The target is a DUF503 domain-containing protein from Cellvibrionaceae, and the binder is an 88-residue helical minibinder.

Target sequence: MHLAILTLTFRLHGCSSLKEKRHRISGIKEKFSRVTSVAGCESHYHDSWQMCELSFVAISTTRKTVESSLTTIVNYAEKEMDAELLDHKMEWI

Starting binder sequence: MRERVIKYIKKLRKIVKDGDSSEAERLRNHSFIRISAFVVFFKSDSDLSEEQKDKIDELLDKLKDSVDSKEKFLDSMDELLDFLGSLN

Here is the predicted structure of the unmutated complex.
């Protein structure tokens, strides 16, 4: 059994409301809420328009599957979001 | 599996109880997603009735809804632990 947590920190350039923030981050949350054995949430900066922290946990019987699942999320965050990924951190549990 | 999940939730409970920093809500959010992933995995890997699965979902929802309060979060963790312990 392997668990890891991925923490992503974003800056949302030009974001001027919490409604706009939720729109910009809904794609990544919705996409990865459908992946088996992954749970995610907004974990910090809930009242900020231009900062966001999203965190995801993956669990599997194999370490490679956990790594693959979380790496896919990092790649999506870097390439597909209308937000700047400032930092990402993966911690094994 | 059940005993491993219980042990893990107890470990997180101690960390949450002892947490007193400006990052306490962040710690509870991280604890919730760790618990949720592990408990959902346990639920799919175990011979549970539909009623027992529904109760687990209810308890996870309570836990999620309590992340803004340390006392409510600890109480919700205890409810989940009690239920998991009762599944013998």
């Amino acid at each position: 059994m392997h668990l890891a947590i991925l923490t992503l920190t974003f800056r949302l350039h030009g974001c001027s409301s919490l409604k706009e923030k939720r729109h910009r981050i809904s794609g990544i949350k919705e996409k990865f809420s459908r992946v088996t054995s992954v749970a995610g949430c907004e974990s910090h900066y809930h009242d900020s328009w231009q900062m966001c922290e999203l965190s995801f946990v993956a669990i599997s019987t194999t370490r490679k599957t956990v790594e693959s699942s979380l790496t896919t999320i990092v790649n999506y965050a870097e390439k597909e979001m209308d937000a700047e990924l400032l930092d990402h951190k993966m911690e094994w549990i | 599996m059940r005993e491993r999940v219980i042990k893990y939730i107890k470990k997180l409970r101690k960390i949450v109880k002892d947490g007193d920093s400006s990052e306490a809500e962040r710690l509870r959010n991280h604890s919730f997603i760790r618990i949720s992933a592990f408990v959902v995995f346990f639920k799919s890997d175990s011979d549970l009735s539909e009623e027992q699965k529904d109760k687990i979902d209810e308890l996870l929802d309570k836990l999620k809804d309590s992340v803004d309060s340390k006392e409510k979060f600890l109480d919700s963790m205890d409810e989940l632990l009690d239920f998991l312990g009762s599944l013998n």

The site lies mostly on the target's β-strands. It combines hydrophobic residues (target L3, I5, V57 and I59), a run of small residues (target A39, G40 and C41) and a polar group (target S43, H44, E53 and S55). Loops add target M1, T36, S37, H46 and I93, and a helix contributes target S33.

All structures here are predicted, and every binding outcome is computed from them rather than measured. Each mutant is compared with the parent sequence, meaning the best design so far. Residues belong to the binder unless marked as the target's.

## Mutant 1: Y8K+F42L

Y8K+F42L is predicted to destabilize the complex. The substitutions remove an aromatic ring from each of helices 1 and 2. Neither the starting design nor the mutant can be placed reliably on the target, so contacts offer no explanation, and the starting design remains the parent sequence.

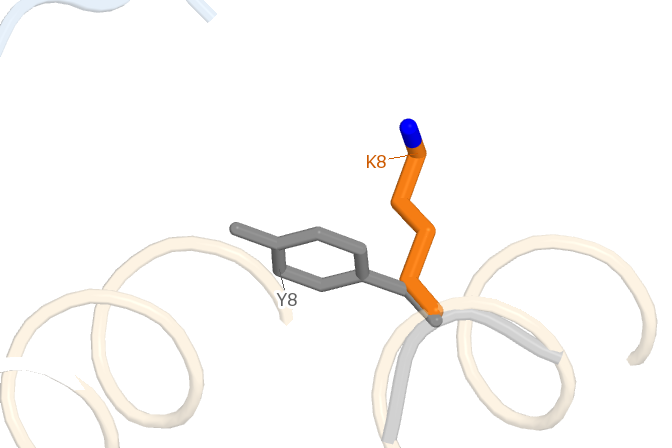
Y8K, with the old binder overlaid on the new pose, the old side chain gray and the new one orange; target residues, blue in close-ups, are too distant to appear here. In every panel, a dashed line is a polar contact in that particular model; the text follows the consensus of the predictions, so the two can differ.

## Mutant 2: V40K

With V40K, predicted affinity rises. The binder now takes a defined position, in which K40 on helix 2 hydrogen-bonds to the backbone of target V38. Unlike valine, lysine has a long side chain ending in a hydrogen-bond donor, which probably helps fix the helix in place. K40 is carried forward.

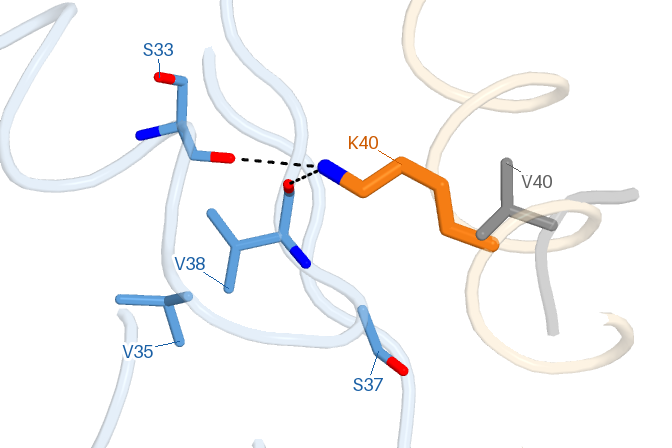
V40K beside target S33, V35, S37 and V38.

## Mutant 3: R26L+A37G

R26L+A37G is predicted to be severely damaging. In the parent sequence, R26 lies against target H44 and forms a salt bridge with target E53, while A37 rests on target V57. The mutant has no dependable binding mode. Leucine cannot form the salt bridge, and glycine removes a methyl group and tends to loosen helices, so either substitution could be responsible.

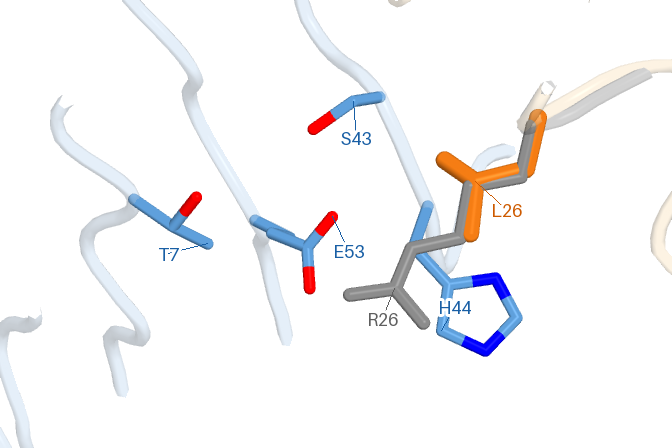
R26L overlaid on the earlier pose, with target T7, S43, H44 and E53.

## Mutant 4: I33F+S44R

I33F+S44R is expected to hurt. I33 nestles against target A39, G40, C41, S55, F56 and V57, whereas S44 only grazes target T36. After the substitutions, the binder's placement becomes uncertain. A phenyl ring may be too bulky for the space around I33, although an effect of the arginine cannot be excluded.

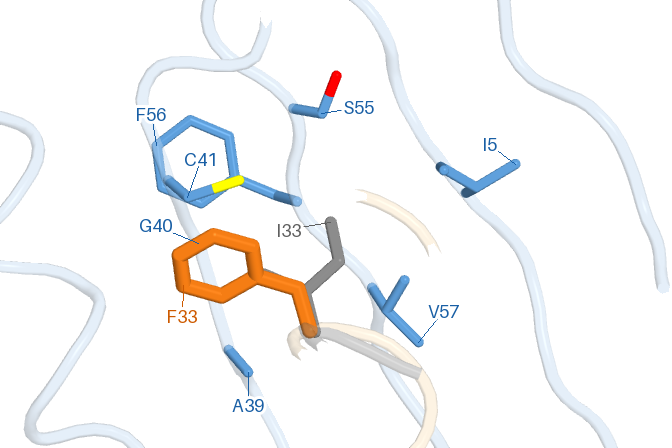
I33F overlaid on the earlier pose, with target I5, A39 to C41 and S55 to V57.

## Mutant 5: M1D+R34Q+F41Y

M1D+R34Q+F41Y is predicted to stabilize the complex greatly. Binder M1 touches target M1, but D1 has no lasting contact, and R4 meets that target residue instead. Q34 keeps the arginine's contact with target I93, and Y41 keeps the phenylalanine's contacts with target M1, S37 and I59.

These modest changes do not explain so large a gain. Neutral glutamine may suit a hydrophobic neighbor better than arginine does, and aspartate can favor the start of a helix, but no substitution is isolated. All three enter the parent sequence.

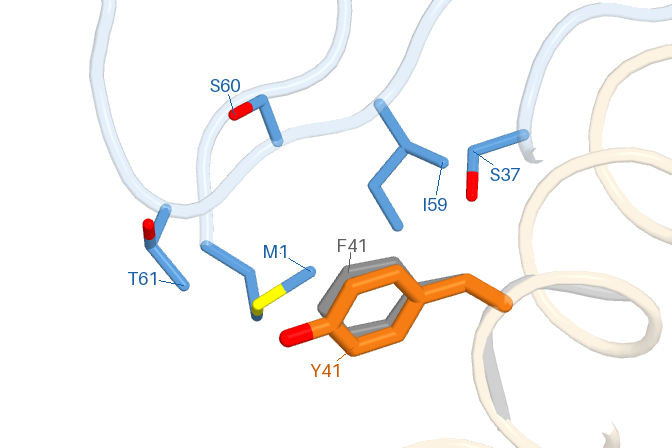
F41Y with target M1, S37, I59, S60 and T61.

## Mutant 6: I33L+K40A

Predicted affinity falls sharply with I33L+K40A. L33 retains most of the isoleucine's neighbors but loses target F56, and A40 cannot make the hydrogen bond to target V38. Elsewhere, R4, Y8 and Y41 lose target M1, L3 and I59, respectively, while Q34 gains target I5 and F38 gains target L3. The pattern suggests that the binder shifts when its central packing and polar anchor change together.

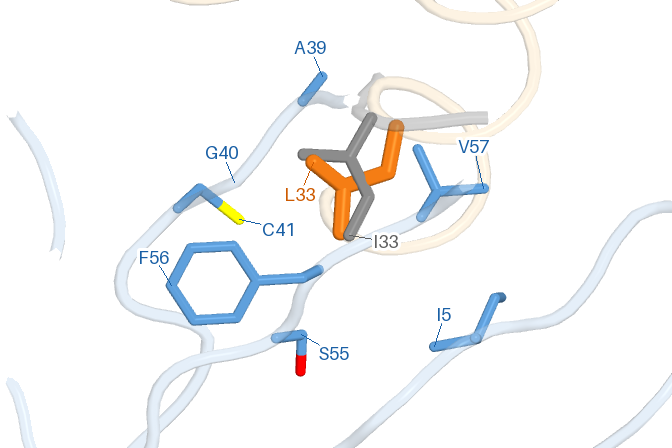
I33L among target I5, A39 to C41 and S55 to V57.

## Mutant 7: N29Y+Y41F

N29Y+Y41F is predicted to be advantageous. N29 on helix 2 contacts target C41 and S43, and the longer tyrosine keeps both while reaching target H46. Position 41 returns to phenylalanine, holding target M1 and I59 but releasing target S37, and R4 leaves target M1. The added reach of Y29 is a plausible cause, though the pair is not separated. Both substitutions are kept.

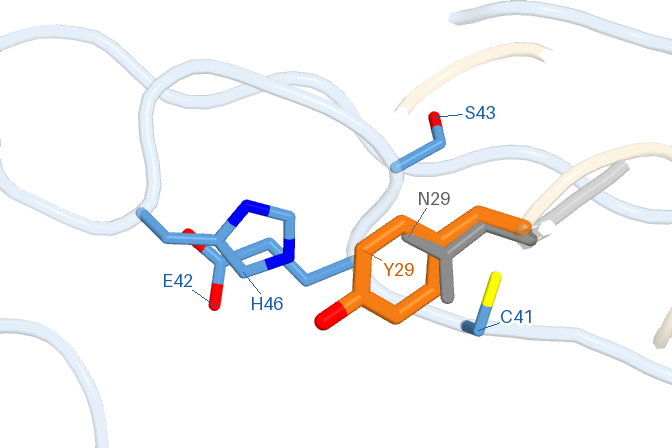
N29Y with target C41, E42, S43 and H46.

## Mutant 8: G19N+L80I

G19N+L80I is expected to hurt badly. Neither G19, in a loop, nor L80, in helix 4, makes steady contact with the target, yet the mutant no longer docks convincingly. The cause may lie in the binder's own fold, since glycine allows unusual turns and isoleucine is less favorable in a helix than leucine.

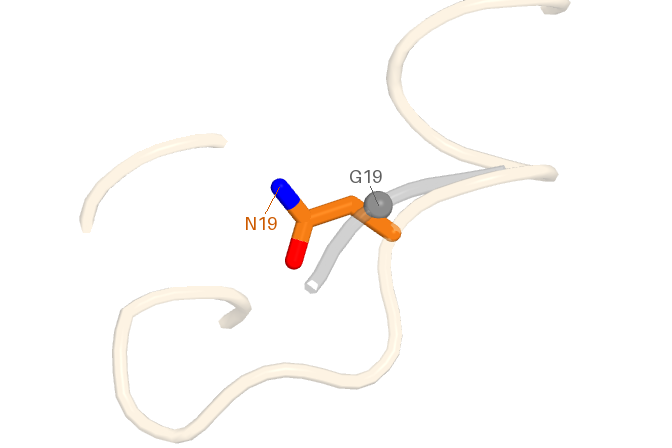
G19N overlaid on the earlier pose, with no target residue near enough to show.

## Mutant 9: Y8K

Y8K alone is predicted to destabilize the complex strongly. The tyrosine on helix 1 leans on target L3, whereas lysine only brushes target L3 and I93. Q34 and F38 both gain contact with target L3, evidently without compensating. In this parent sequence, a ring appears to cover that hydrophobic spot better than a flexible, charged chain.

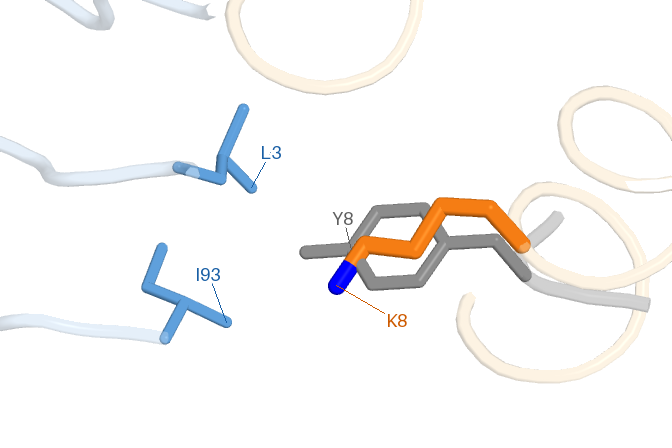
Y8K near target L3 and I93.

## Mutant 10: S36A+D45E

S36A+D45E is expected to help. Position 36 barely meets target A39 before or after, and position 45 has no steady partner, so contacts do not account for the gain. Alanine and glutamate both favor helices more than the residues they replace, and may steady helix 2. This mutant becomes the parent sequence.

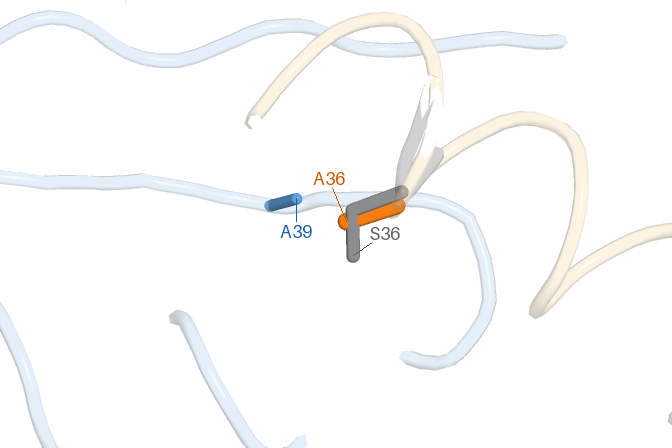
S36A next to target A39.

## Mutant 11: H30L+F38M

With H30L+F38M, predicted affinity falls. H30 sits against target I5 and hydrogen-bonds to target S55, while leucine loses the bond and only skims target I5, S43 and S55. M38 preserves the contact with target I59. I33 also loses target I5, and Y8 gains target I93. The missing hydrogen bond may matter, but F38M could account for some or all of the loss.

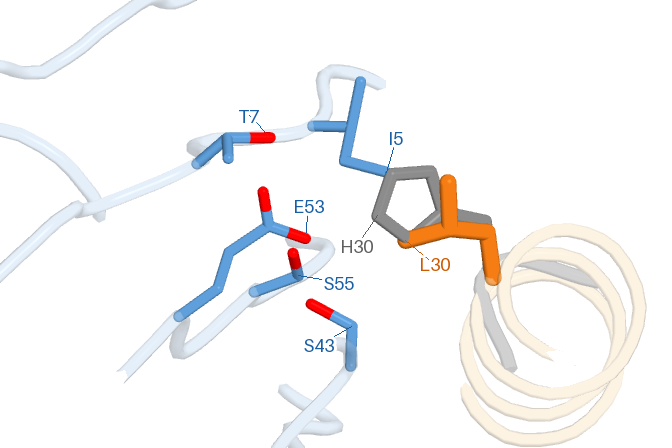
H30L with target I5, T7, S43, E53 and S55.

## Mutant 12: F38M

On its own, F38M is predicted to be damaging. Methionine keeps the contact with target I59 and adds target L3, while Y8 gains target I93. Touching more residues need not mean a better fit: the rigid phenyl ring may fill this space better, or cost less to immobilize, than a flexible methionine.

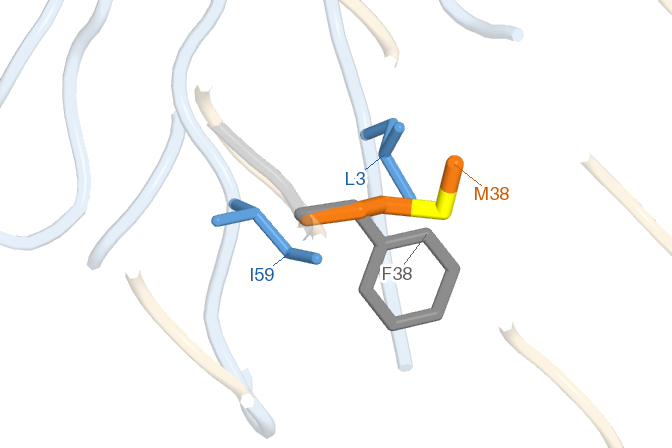
F38M with target L3 and I59.

## Mutant 13: K40V

K40V, a return to the starting residue, lowers predicted affinity steeply. In the parent sequence, K40 hydrogen-bonds to the backbones of target S33 and V38 and lies along target T36. Valine's side chain can make neither bond, and the binder loses its defined position. Together with mutant 2, this supports an anchoring role for the lysine that the intervening gains cannot replace.

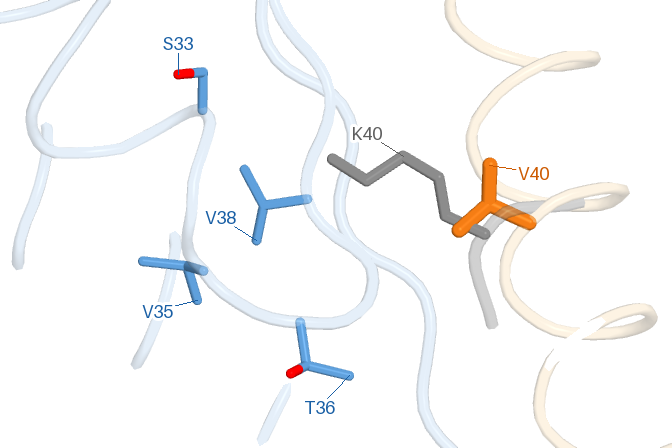
K40V beside target S33, V35, T36 and V38.

## Mutant 14: F38M+S44M

F38M+S44M is predicted to destabilize the complex. M38 again adds target L3 to its contact with target I59, and Y8 again reaches target I93. M44 settles against target T36, which serine hardly reaches. Whatever that extra packing contributes, it does not rescue a mutant carrying F38M.

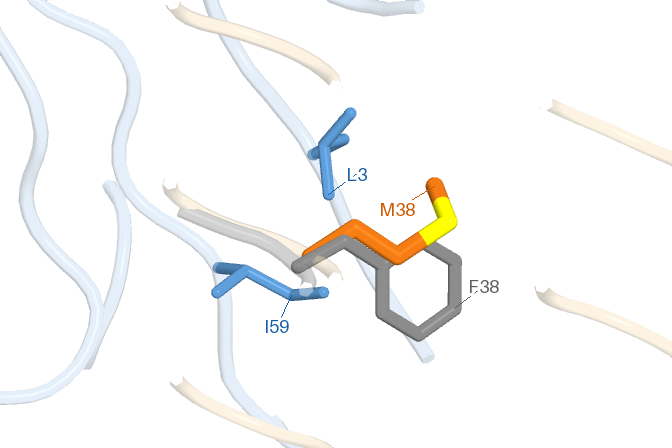
F38M alongside target L3 and I59.

## Mutant 15: Y8K+L27Q

Y8K+L27Q is predicted to be tolerated, with essentially no change. As in mutant 9, the tyrosine's packing on target L3 gives way to glancing contacts with target L3 and I93, and F38 gains target L3. Position 27 has no steady target contact with either side chain.

The contacts do not explain why the earlier penalty disappears. L27Q may compensate, or the S36A+D45E background may be more forgiving, so the value of Y8 appears to depend on context. The parent sequence is retained.

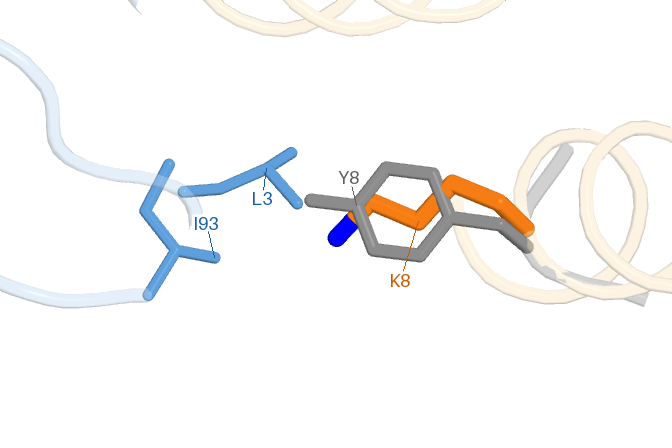
Y8K with target L3 and I93.

## Mutant 16: H30N+I33V

H30N+I33V is expected to hurt severely. Both substitutions shorten side chains in the middle of the interface, where H30 bonds to target S55 and I33 spans target I5, A39 to C41 and S55 to V57. No reliable binding mode remains. Asparagine may fall short of the serine, and valine may leave a cavity, but their effects cannot be separated.

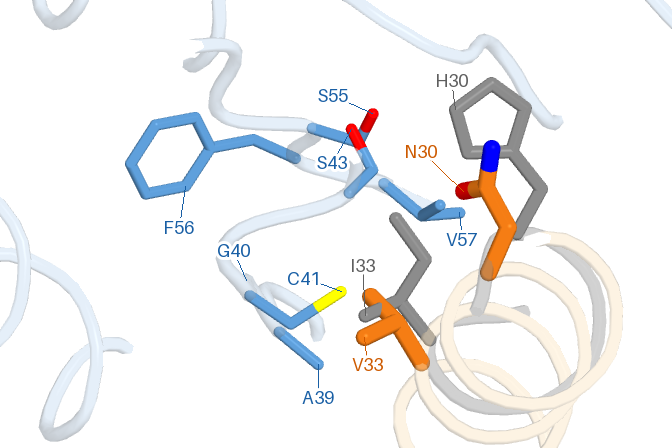
H30N+I33V among target A39 to C41, S43 and S55 to V57.

## Mutant 17: R26K+K40N

Predicted affinity drops a long way with R26K+K40N. The mutant cannot be positioned with confidence. K26 preserves the charge but lacks the flat guanidinium group that probably suits target H44 and E53. N40 can donate hydrogen bonds but may be too short to reach the backbones of target S33 and V38. Either change could drive the loss.

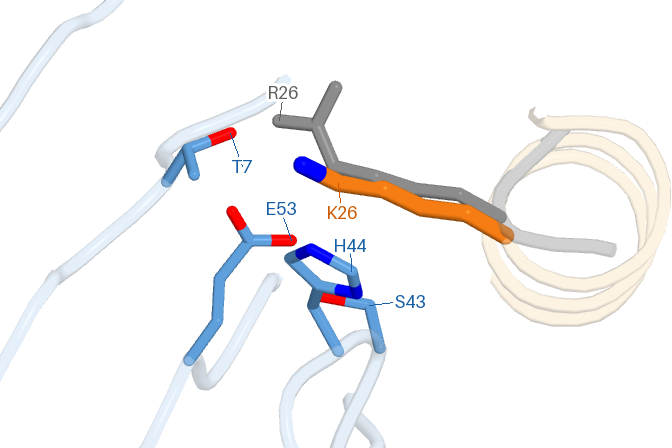
R26K overlaid on the earlier pose, with target T7, S43, H44 and E53.

## Mutant 18: Y8L+I33L+K40D

Y8L+I33L+K40D is predicted to be highly damaging. It alters the ring on target L3, the central isoleucine and the backbone-binding lysine at once, and leaves the binder's placement unresolved. Aspartate is a likely contributor, because its carboxylate cannot donate hydrogen bonds to backbone carbonyls, though the leucines may add to the loss.

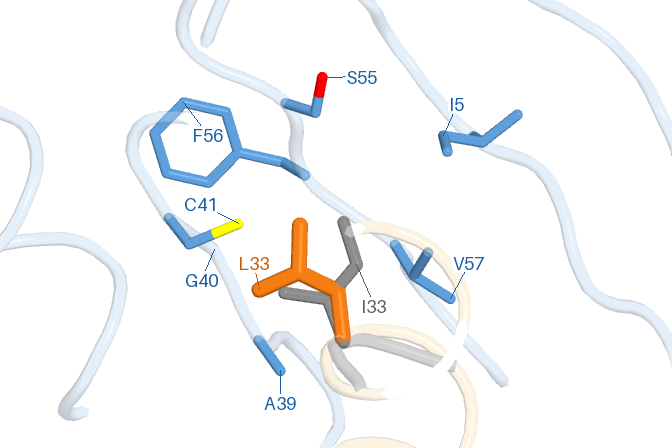
I33L overlaid on the earlier pose, with target I5, A39 to C41 and S55 to V57.

## Mutant 19: V39G

V39G is expected to hurt. Neither residue has a steady target contact, yet Y8 exchanges target L3 for target I93. Glycine may loosen helix 2 or its packing within the binder, disturbing the interface indirectly. The substitution is not kept.

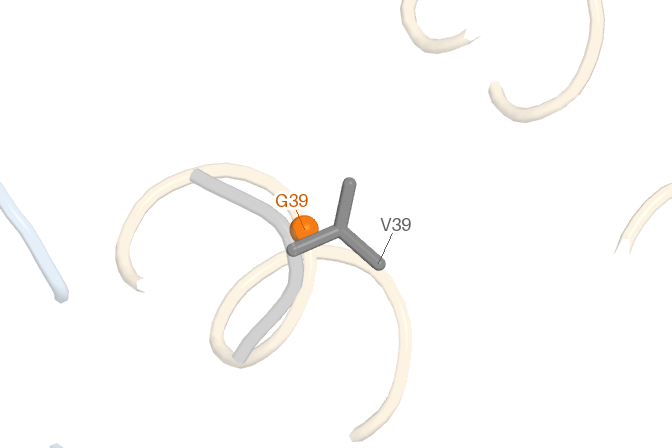
V39G, with no target residue near enough to show.

## The resulting design

The best design is mutant 10, whose predicted binding is far better than that of the starting design. It carries M1D+N29Y+R34Q+S36A+V40K+D45E, with position 41 back at its original phenylalanine.

Final binder sequence: DRERVIKYIKKLRKIVKDGDSSEAERLRYHSFIQIAAFVKFFKSESDLSEEQKDKIDELLDKLKDSVDSKEKFLDSMDELLDFLGSLN

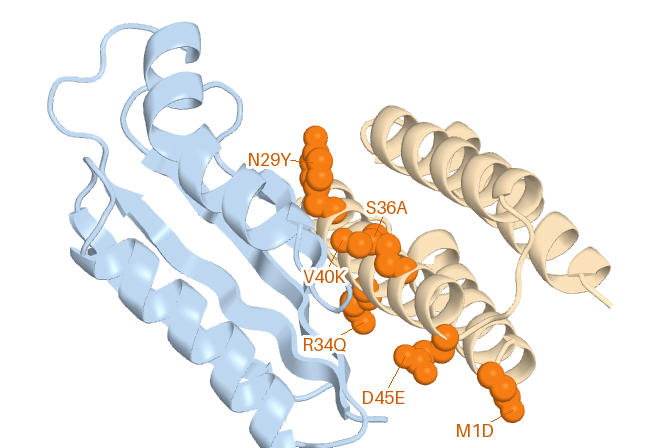
The whole final complex, with the target pale blue, the binder pale orange and side chains that differ from the start shown as orange spheres.

## What this target wants from a binder

The predictions favor a helix laid against the target's strands, with a hydrophobic center and polar anchors on either side. At the center, I33 fits over target A39 to C41 and S55 to V57 and reaches target I5. Mutants with phenylalanine, leucine or valine here all fare worse, although each carries other substitutions. A small A37 and a neutral Q34 cover target V57, with Q34 also touching target I93. The rings of F38 and F41 meet target I59, and F41 extends to target M1.

The best-supported anchor is lysine at position 40, a long donor for the backbones of target S33 and V38. Toward the other end, the favored design pairs R26 with target E53 and H44, and hydrogen-bonds H30 to target S55 and Y29 to target H46. Evidence for these three comes only from combined substitutions. On helix 1, tyrosine at position 8 covers target L3, with a benefit that depends on the surrounding sequence.

The predictions argue against shortening the anchors, reshaping the central isoleucine, exchanging F38 for methionine or putting glycine into helix 2. They also favor caution away from the interface, where substitutions can lower predicted affinity, probably by disturbing the fold that holds the contact residues in place.